# Fitting a nanobody to a DUF3887 domain-containing protein

The surface covered by this nanobody combined a helical face, a neighbouring strand, and the loop and short helical stretch beyond that strand. Hydrophobic side chains occupied its middle, with polar groups among them and charges around the rim. The target was a DUF3887 domain-containing protein from Gammaproteobacteria.

Target sequence: MKKALSILLLLPCLSFAKAPEVLENAMNGYLKDGNTAFITHLIKGSALEDEKSVLTQSNMISQIEAYYGALESWEVLADCPLTDRIRTTYYTMYYENGPVYGYLTTYKKKQGNEVTTKFLFHTEAERILPYTPIQKDQICDSNS

Starting nanobody: EVQLVESGGGLVQAGGSLRLSCVASGITDGGFMGAWYRQPPGNERDWVATIFPEGTFYADSVKGRFTVSRDNAKNTLYLQMNSLEPEDTATYYCWDYEYGIWGQGTLVTVSS

Folding the sequences together gives this model.
């Protein structure tokens, strides 16, 4: 049964590439409630949380939507830990007419939750990815 | 550190033109992606224009009169403002998307 074998082969990849909860909440908010919900969830509980960030970042997404159409789906490209408490997650968003690339750096607080410390999204992959990788598993291998 | 410095504001008569500049320091590769916002006296900061690598976007109130452009070699964003009207009076701010930073602003006053 190829379904059972495919599930088993995918389980390690799914575990390896899991997004932080803050990113999953932001993406689900975007798909359900629109682009402002994406930004609101992404910065919730962080030092980045303010009205100017929501204004500017939501405007950028609205302009991407004017150019590429509606968001359809997203996926994690890589989960890159720097320390036990700091990681950067690279992702892509698939719009009707094009992709947007992004990253999210999170900090795990002593309370256990992760908060956003930096994020960026861009239509050009080279502005987001540390280099032009051949494959997804090469994203975290870049030298400093 | 990354800083944005706007310049080119001033007093101009209605119908006149101004060109604003925003020079970014500390950005190394010149791929400037950003926006112009403005804050009219006693009002909130409003979006004016945005530049992407793929194109430009404008608020309806400035379409056909304002042009945003960039010089990547100089890390500079421009706003060419033509056919200025008294309602264009505001402090104009440059905003860099990549670092999420604002300049200190440049005042434009359009007299009737």
């Amino acid at each position: 049964m190829k379904k059972a074998l495919s599930i088993l082969l995918l389980l390690p990849c799914l575990s390896f590439a899991k997004a932080p909860e803050v990113l999953e909440n932001a993406m689900n908010g975007y798909l359900k409630d629109g682009n402002t919900a994406f930004i609101t969830h992404l910065i919730k509980g962080s030092a980045l949380e303010d009205e100017k960030s929501v204004l500017t970042q939501s405007n950028m997404i609205s302009q991407i939507e004017a150019y590429y159409g509606a968001l359809e789906s997203w996926e994690v490209l890589a989960d890159c830990p720097l320390t036990d408490r700091i990681r950067t997650t690279y992702y892509t968003m698939y719009y009707e007419n094009g992709p947007v690339y992004g990253y999210l750096t999170t900090y795990k607080k002593k309370q256990g939750n992760e908060v956003t410390t930096k994020f960026l999204f861009h239509t050009e992959a080279e502005r987001i990815l540390p280099y032009t990788p051949i494959q997804k598993d090469q994203i975290c291998d870049s030298n400093s | 550190e990354v800083q944005l410095v706007e310049s080119g504001g001033g007093l101009v008569q209605a119908g006149g033109s101004l060109r604003l500049s925003c020079v970014a320091s500390g950005i190394t590769d010149g791929g400037f992606m950003g926006a112009w916002y403005r804050q009219p006296p006693g009002n909130e900061r409003d979006w004016v224009a945005t530049i992407f690598p793929e194109g430009t976007f404008y608020a309806d109130s400035v379409k056909g009169r304002f042009t945003v452009s960039r010089d990547n070699a100089k890390n500079t964003l421009y706003l060419q403002m033509n056919s200025l009207e008294p309602e264009d009076t505001a402090t104009y701010y440059c905003w860099d998307y990549e670092y999420g930073i604002w300049g200190q602003g440049t005042l434009v006053t359009v007299s009737s």

The structures and binding changes described here were all computed, not measured. Numbering runs sequentially along each chain, with no antibody scheme.

The target's helical face carried Thr56, Gln57, Met60, Gln63, Ile64 and Tyr67. The strand contributed Lys118 through His122, followed by Thr123 and Glu124 in the loop, and then Arg127. Each variant was made from the best design so far, called the template, and all mutations were in the binder.

## 1. Tyr97Arg

Tyr97, in CDR3, lay against the target's Met60, Leu120 and Phe121 and hydrogen-bonded to the Phe121 backbone. In terms of predicted binding, Tyr97Arg made the nanobody inferior to the template, and it was dropped.

The variant could not be placed reliably on the target, leaving no contacts to interpret. A positive charge may have been hard to accommodate among those hydrophobic side chains.

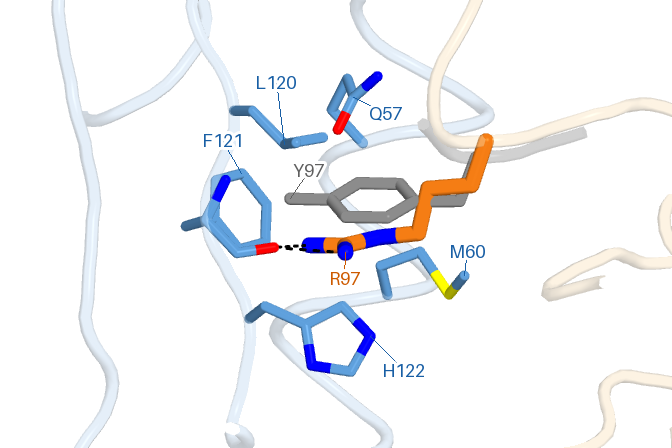
Tyr97Arg, with the old side chain in gray, the new one in orange, and target residues including Met60, Leu120 and Phe121 in blue. Each close-up shows one of several predicted models, with close polar atoms joined by dashes; the discussion ignores those that don't recur across predictions.

## 2. Tyr97Gln

The same tyrosine, spanning the target's Met60, Leu120 and Phe121, became glutamine. The computed verdict was beneficial, and this variant became the template.

Gln97 kept the Met60 contact and the bond to the Phe121 backbone, and added a hydrogen bond to the target's Gln57. A slim, neutral amide apparently suited a site that offered polar partners on both helix and strand.

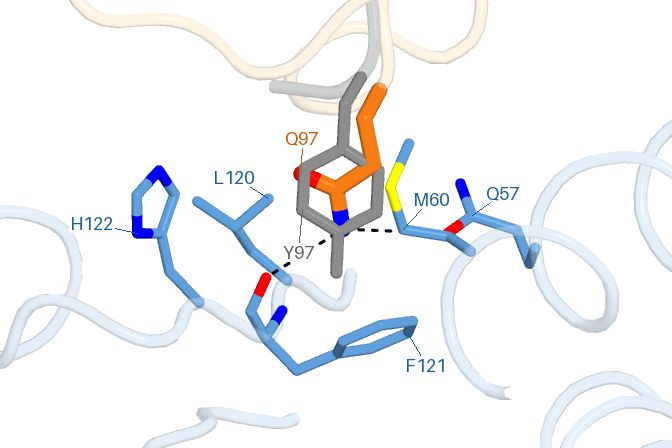
Tyr97Gln among the target's Gln57, Met60, Leu120 and Phe121.

## 3. Phe52Leu and Gly100Gln

Phe52, in CDR2, touched the target's Met60, Gln63 and Ile64, while Gly100, in CDR3, had no consistent partner. Owing to Phe52Leu and Gly100Gln, the complex was predicted to strengthen, and both were kept.

Leu52 retained Gln63 and Ile64, and Gln100 hydrogen-bonded to the target's Phe119 backbone. Elsewhere, binder Trp47 reached target Asn59, and binder Glu98 left Leu120. Either the new bond to the strand or the smaller side chain at 52 could have helped.

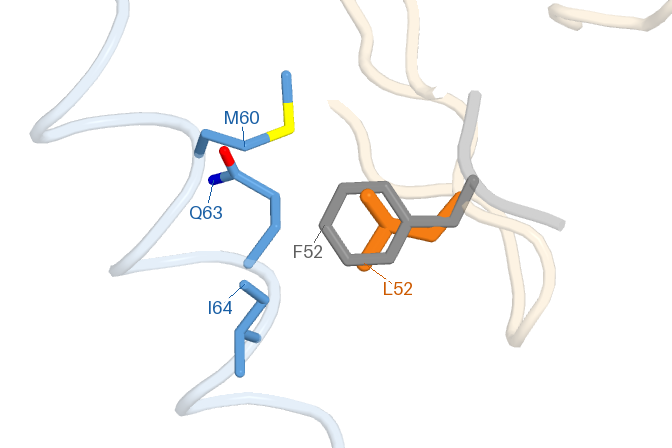
Phe52Leu beside the target's Met60, Gln63 and Ile64.

## 4. Met33Gly

Met33, in CDR1, rested against the target's Met60 and His122. For binding, Met33Gly was expected to leave the nanobody inferior to the template, so methionine stayed.

Gly33 made no lasting contact, and binder Leu52 shifted onto Met60, giving up the target's Gln63 and Ile64. Removing the side chain probably left a gap that this rearrangement filled poorly.

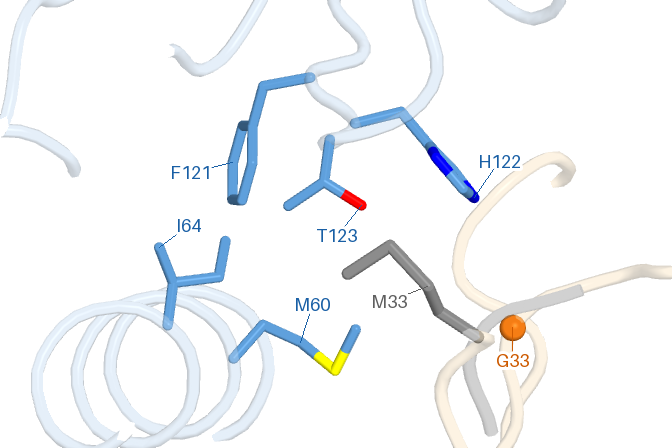
Met33Gly near the target's Met60, Ile64 and His122.

## 5. Met33Gly, Pro53Gly and Gly55Leu

Met33 touched the target's Met60 and His122. In CDR2, Pro53 touched target Glu124, and Gly55 had no regular contact. The predicted verdict on the three mutations was beneficial, and all entered the template.

The two new glycines only brushed the target. Leu55 settled against target Tyr67, which binder Glu54 released. Binder Leu52 exchanged Gln63 for Met60 and His122, binder Phe32 gained Leu120, and binder Trp47 lost Asn59. Since Met33Gly alone had been unfavorable, one or both CDR2 changes presumably compensated, perhaps by covering the tyrosine ring or letting the loop resettle.

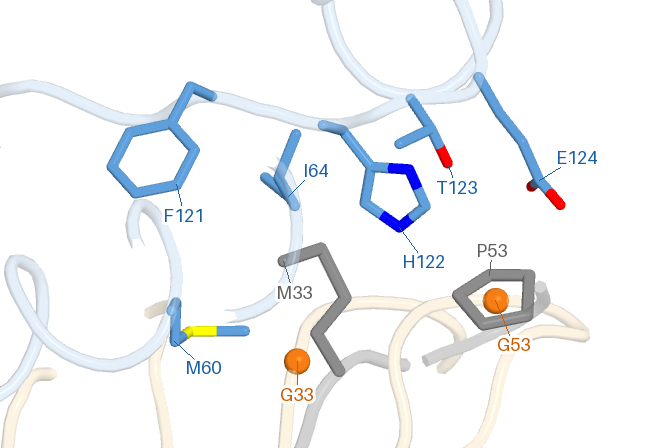
Met33Gly and Pro53Gly with the target's Met60, His122 and Glu124.

## 6. Glu54Asp

Glu54, in CDR2, only grazed the target's Glu124. With Glu54Asp, the modelled complex stayed about as strong as before, and the template kept glutamate.

Asp54 sat close to the negative charge of Glu124. Exchanging one acid for another at the rim seemingly changed little.

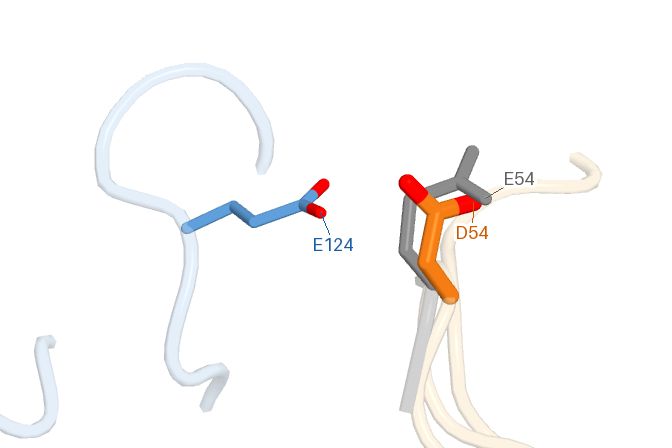
Glu54Asp next to the target's Glu124.

## 7. Phe32Gln and Gln97Asn

Phe32, in CDR1, leaned on the target's Leu120 and Arg127. Gln97 touched target Met60 and Leu120 and bonded to the Phe121 backbone. In predicted binding, Phe32Gln with Gln97Asn was far inferior to the template, and neither was kept.

Gln32 met the target's His122 and Arg127, while Asn97 held only Met60. Binder Gly31 lost its backbone bond to His122, although Gln100 gained one to the target's Phe119 backbone. Asparagine, one methylene shorter, plausibly could not reach the strand, but the two mutations' effects were not separated.

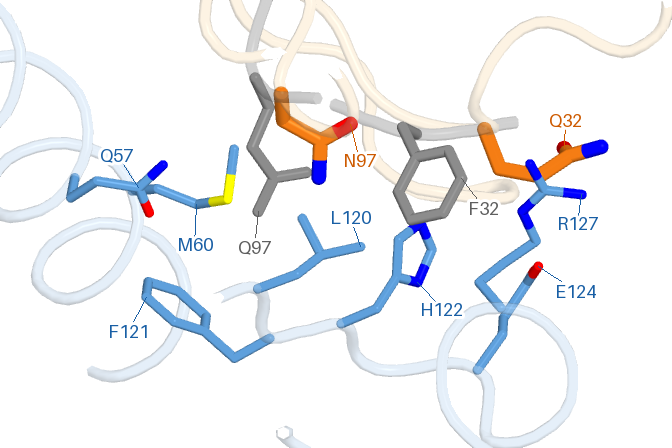
Gln97Asn and Phe32Gln with the target's Met60, Leu120, Phe121, His122 and Arg127.

## 8. Gly33Glu and Leu52His

Gly33 skimmed the target's Met60, and Leu52 contacted its Met60, Ile64 and His122. The computed verdict on Gly33Glu with Leu52His was detrimental, so the template stood.

Glu33 hydrogen-bonded to His122 and formed a salt bridge with target Arg127. His52 kept leucine's partners and added a bond to the target's Thr123 backbone. However, binder Gly31 lost its bond to His122, and Phe32 came away from Leu120 and Arg127. The new bonds may not have repaid the cost of disturbing CDR1 and stripping water from polar groups.

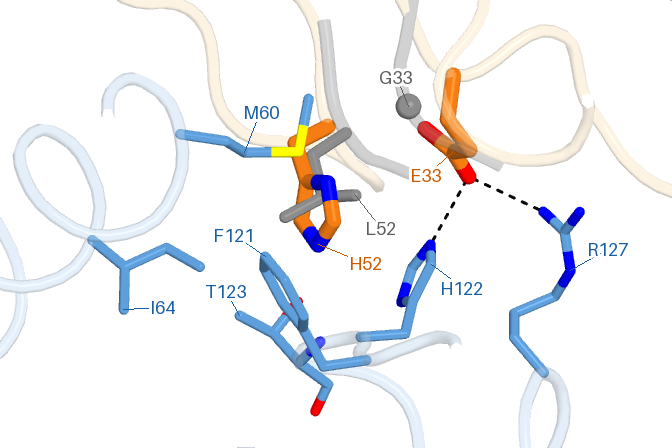
Leu52His and Gly33Glu facing the target's Met60, His122, Thr123 and Arg127.

## 9. Thr50His, Gly53His and Gln97Ile

Thr50, in CDR2, hydrogen-bonded to the target's Gln63, and Gly53 brushed its His122 and Glu124. Gln97 joined target Met60 to Leu120 and the Phe121 backbone. Owing to these three mutations, the complex was predicted to weaken greatly, and they were discarded.

No dependable binding arrangement emerged, so contacts could not explain the result. Isoleucine has no side-chain hydrogen bonding, and the histidines added bulk, any of which might have contributed.

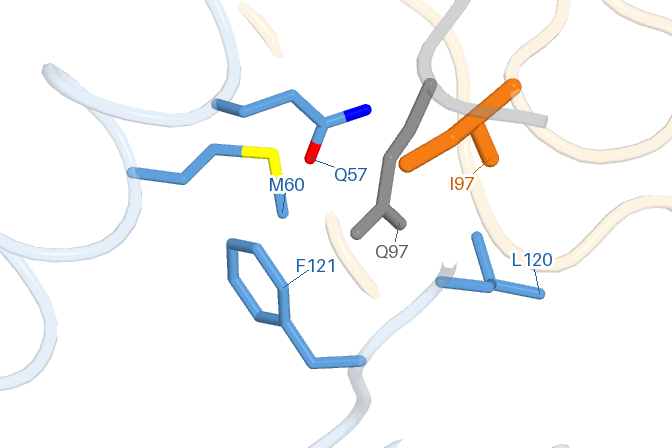
Gln97Ile with the target's Gln57, Met60, Leu120 and Phe121.

## 10. Phe32Gly

Phe32Gly removed the CDR1 ring that lay against the target's Leu120 and Arg127. In terms of modelled binding, it made the nanobody superior to the template, and it was carried forward.

Gly32 only grazed Leu120 and His122. Binder Glu98 traded a backbone hydrogen bond to target Lys118 for a salt bridge, and the backbone of binder Glu54 bonded to target Glu124. Binder Gly31 lost its bond to His122, and Leu52 left Met60. Removing the ring may have let the other loops seat more favorably.

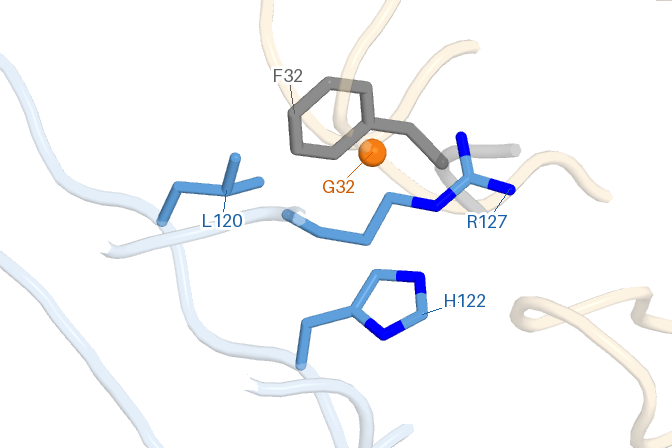
Phe32Gly beside the target's Leu120, His122 and Arg127.

## 11. Gln97Phe and Tyr99Lys

Gln97 touched the target's Met60 and Leu120, bonded to the Phe121 backbone, and used its own backbone to bond to target Gln57. Tyr99, also in CDR3, skimmed target Lys118. The predicted verdict on Gln97Phe with Tyr99Lys was strongly detrimental, and both were dropped.

Phe97 touched all four of glutamine's partners but made neither hydrogen bond, and Lys99 only skimmed Lys118. Binder Asp29 gained a salt bridge with target Arg127, but Glu98 lost its bridge to Lys118, and Glu54 its bond to Glu124. The ring probably fitted poorly, though a positive charge near Lys118 could also have hurt.

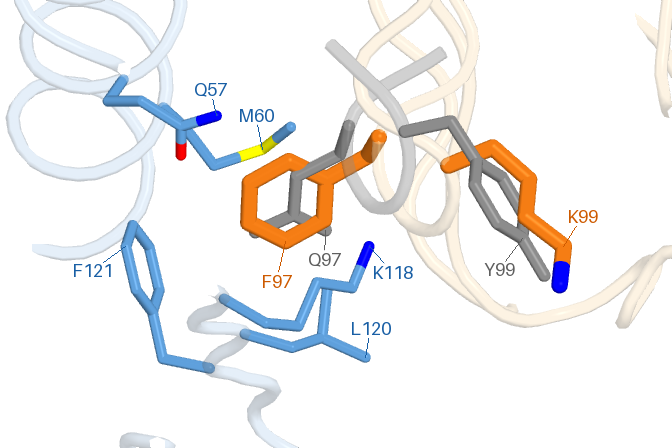
Gln97Phe and Tyr99Lys with the target's Gln57, Met60, Lys118 and Phe121.

## 12. Glu54Asp

Glu54Asp was tried on a template in which the Glu54 backbone now bonded to the target's Glu124. The complex was predicted to hold much as before, and glutamate was retained.

Asp54 lay near the like charge of Glu124 without that hydrogen bond, which suggested that the bond was worth little.

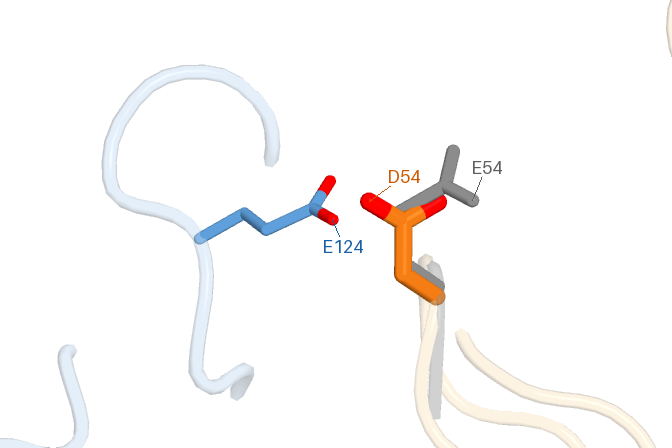
Glu54Asp alongside the target's Glu124.

## 13. Leu52Phe

Leu52 sat against the target's Ile64 and His122, and Leu52Phe restored the starting residue. In expected binding, this made the nanobody inferior to the template, so leucine stayed.

Phe52 kept both partners and added the target's Met60, Phe121 and Thr123, so the contacts alone did not explain the decline. The rigid ring may have crowded the space between helix and strand, as histidine might have done in variant 8.

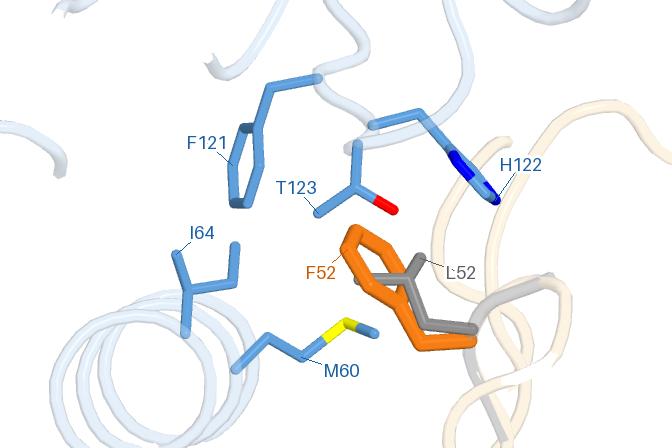
Leu52Phe among the target's Met60, Ile64, Phe121, His122 and Thr123.

## 14. Gln97Tyr

Gln97Tyr restored another starting residue, replacing the glutamine that linked the target's Gln57 and Met60 to Leu120 and Phe121. The computed verdict was strongly detrimental, and the template was unchanged.

Tyr97 touched the same residues and still bonded to the Phe121 backbone, but the bond to Gln57 disappeared. CDR1 gained polar contacts with the target's His122 and Arg127, while binder Glu98 lost Lys118 and binder Glu54 lost Glu124. This resembled variant 11, suggesting that a ring at 97 tipped the binder toward CDR1 at the expense of CDR3.

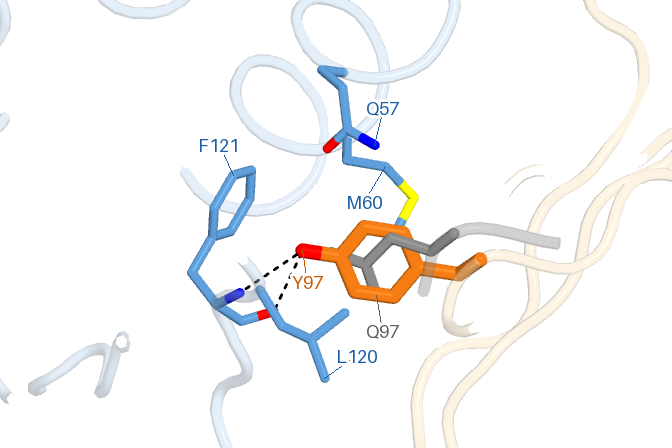
Gln97Tyr against the target's Gln57, Met60, Leu120 and Phe121.

## 15. Gly53Leu and Gln100Leu

Gly53 lightly touched the target's His122, Glu124 and Arg127. Gln100 hydrogen-bonded to target Ser53 and rested on Phe119. Owing to Gly53Leu and Gln100Leu, the modelled complex weakened, and neither was adopted.

Leu53 pressed against Glu124, and Leu100 against the target's Leu48 and Phe119. The Ser53 bond was gone, as was the bond from binder Glu54 to Glu124. Losing the polar link at 100 or setting a hydrophobic group against an acid could each have been responsible.

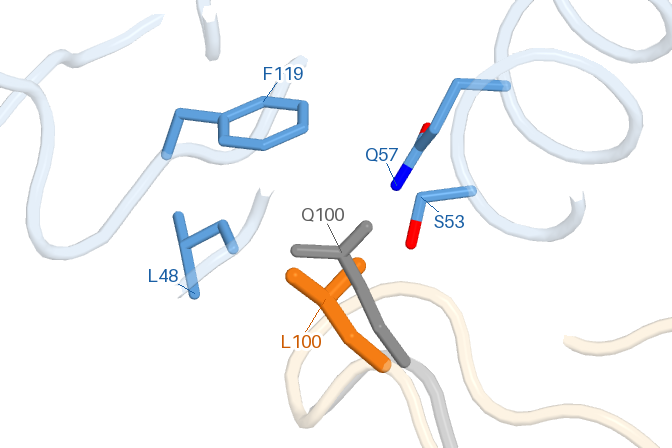
Gln100Leu near the target's Leu48, Ser53, Gln57 and Phe119.

## The final design and what the predictions favor

Variant 10 was the best overall, with predicted binding far better than the starting nanobody's and a confidently modelled interface. It carried Phe32Gly, Met33Gly, Phe52Leu, Pro53Gly, Gly55Leu, Tyr97Gln and Gly100Gln.

Final sequence: EVQLVESGGGLVQAGGSLRLSCVASGITDGGGGGAWYRQPPGNERDWVATILGELTFYADSVKGRFTVSRDNAKNTLYLQMNSLEPEDTATYYCWDQEYQIWGQGTLVTVSS

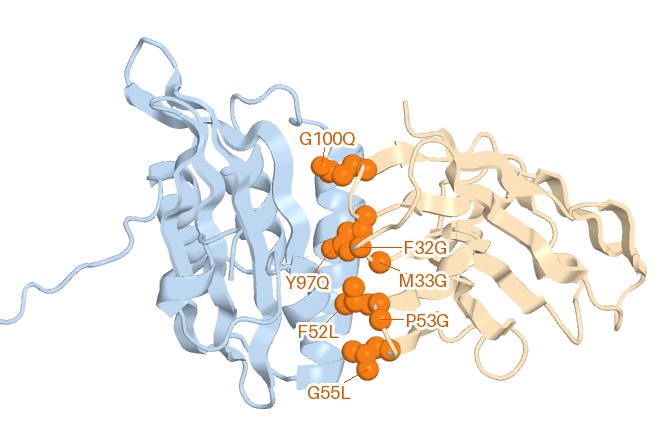
The final complex, with the target in pale blue, the binder in pale orange and the side chains that differ from the start as orange spheres.

The predictions most clearly favored glutamine at binder position 97, a slim, neutral residue that joined the target's helix to its strand. Tyrosine and arginine did worse there, and asparagine, isoleucine and phenylalanine appeared only in strongly unfavorable combinations. Nearby, the favored design paired binder Glu98 with target Lys118, and binder Gln100 with target Ser53 and Phe119.

In CDR2, the predictions preferred leucine to phenylalanine at 52, against the target's Ile64 and His122. Binder Leu55 covered target Tyr67, though it was never tested alone, and either acid served at 54. The binder's Tyr37, Trp47, Thr50, Phe57, Trp95 and Trp102 formed a mostly aromatic bed for the helical face, but none was mutated individually.

In CDR1, glycine was favored over phenylalanine at 32, whereas glycine at 33 came out ahead only alongside changes in CDR2. Overall, the predictions favored a compact CDR1, moderate hydrophobic side chains in CDR2 and well-placed polar groups in CDR3. They argued against aromatic rings at 32, 52 and 97, even where a ring touched more of the target.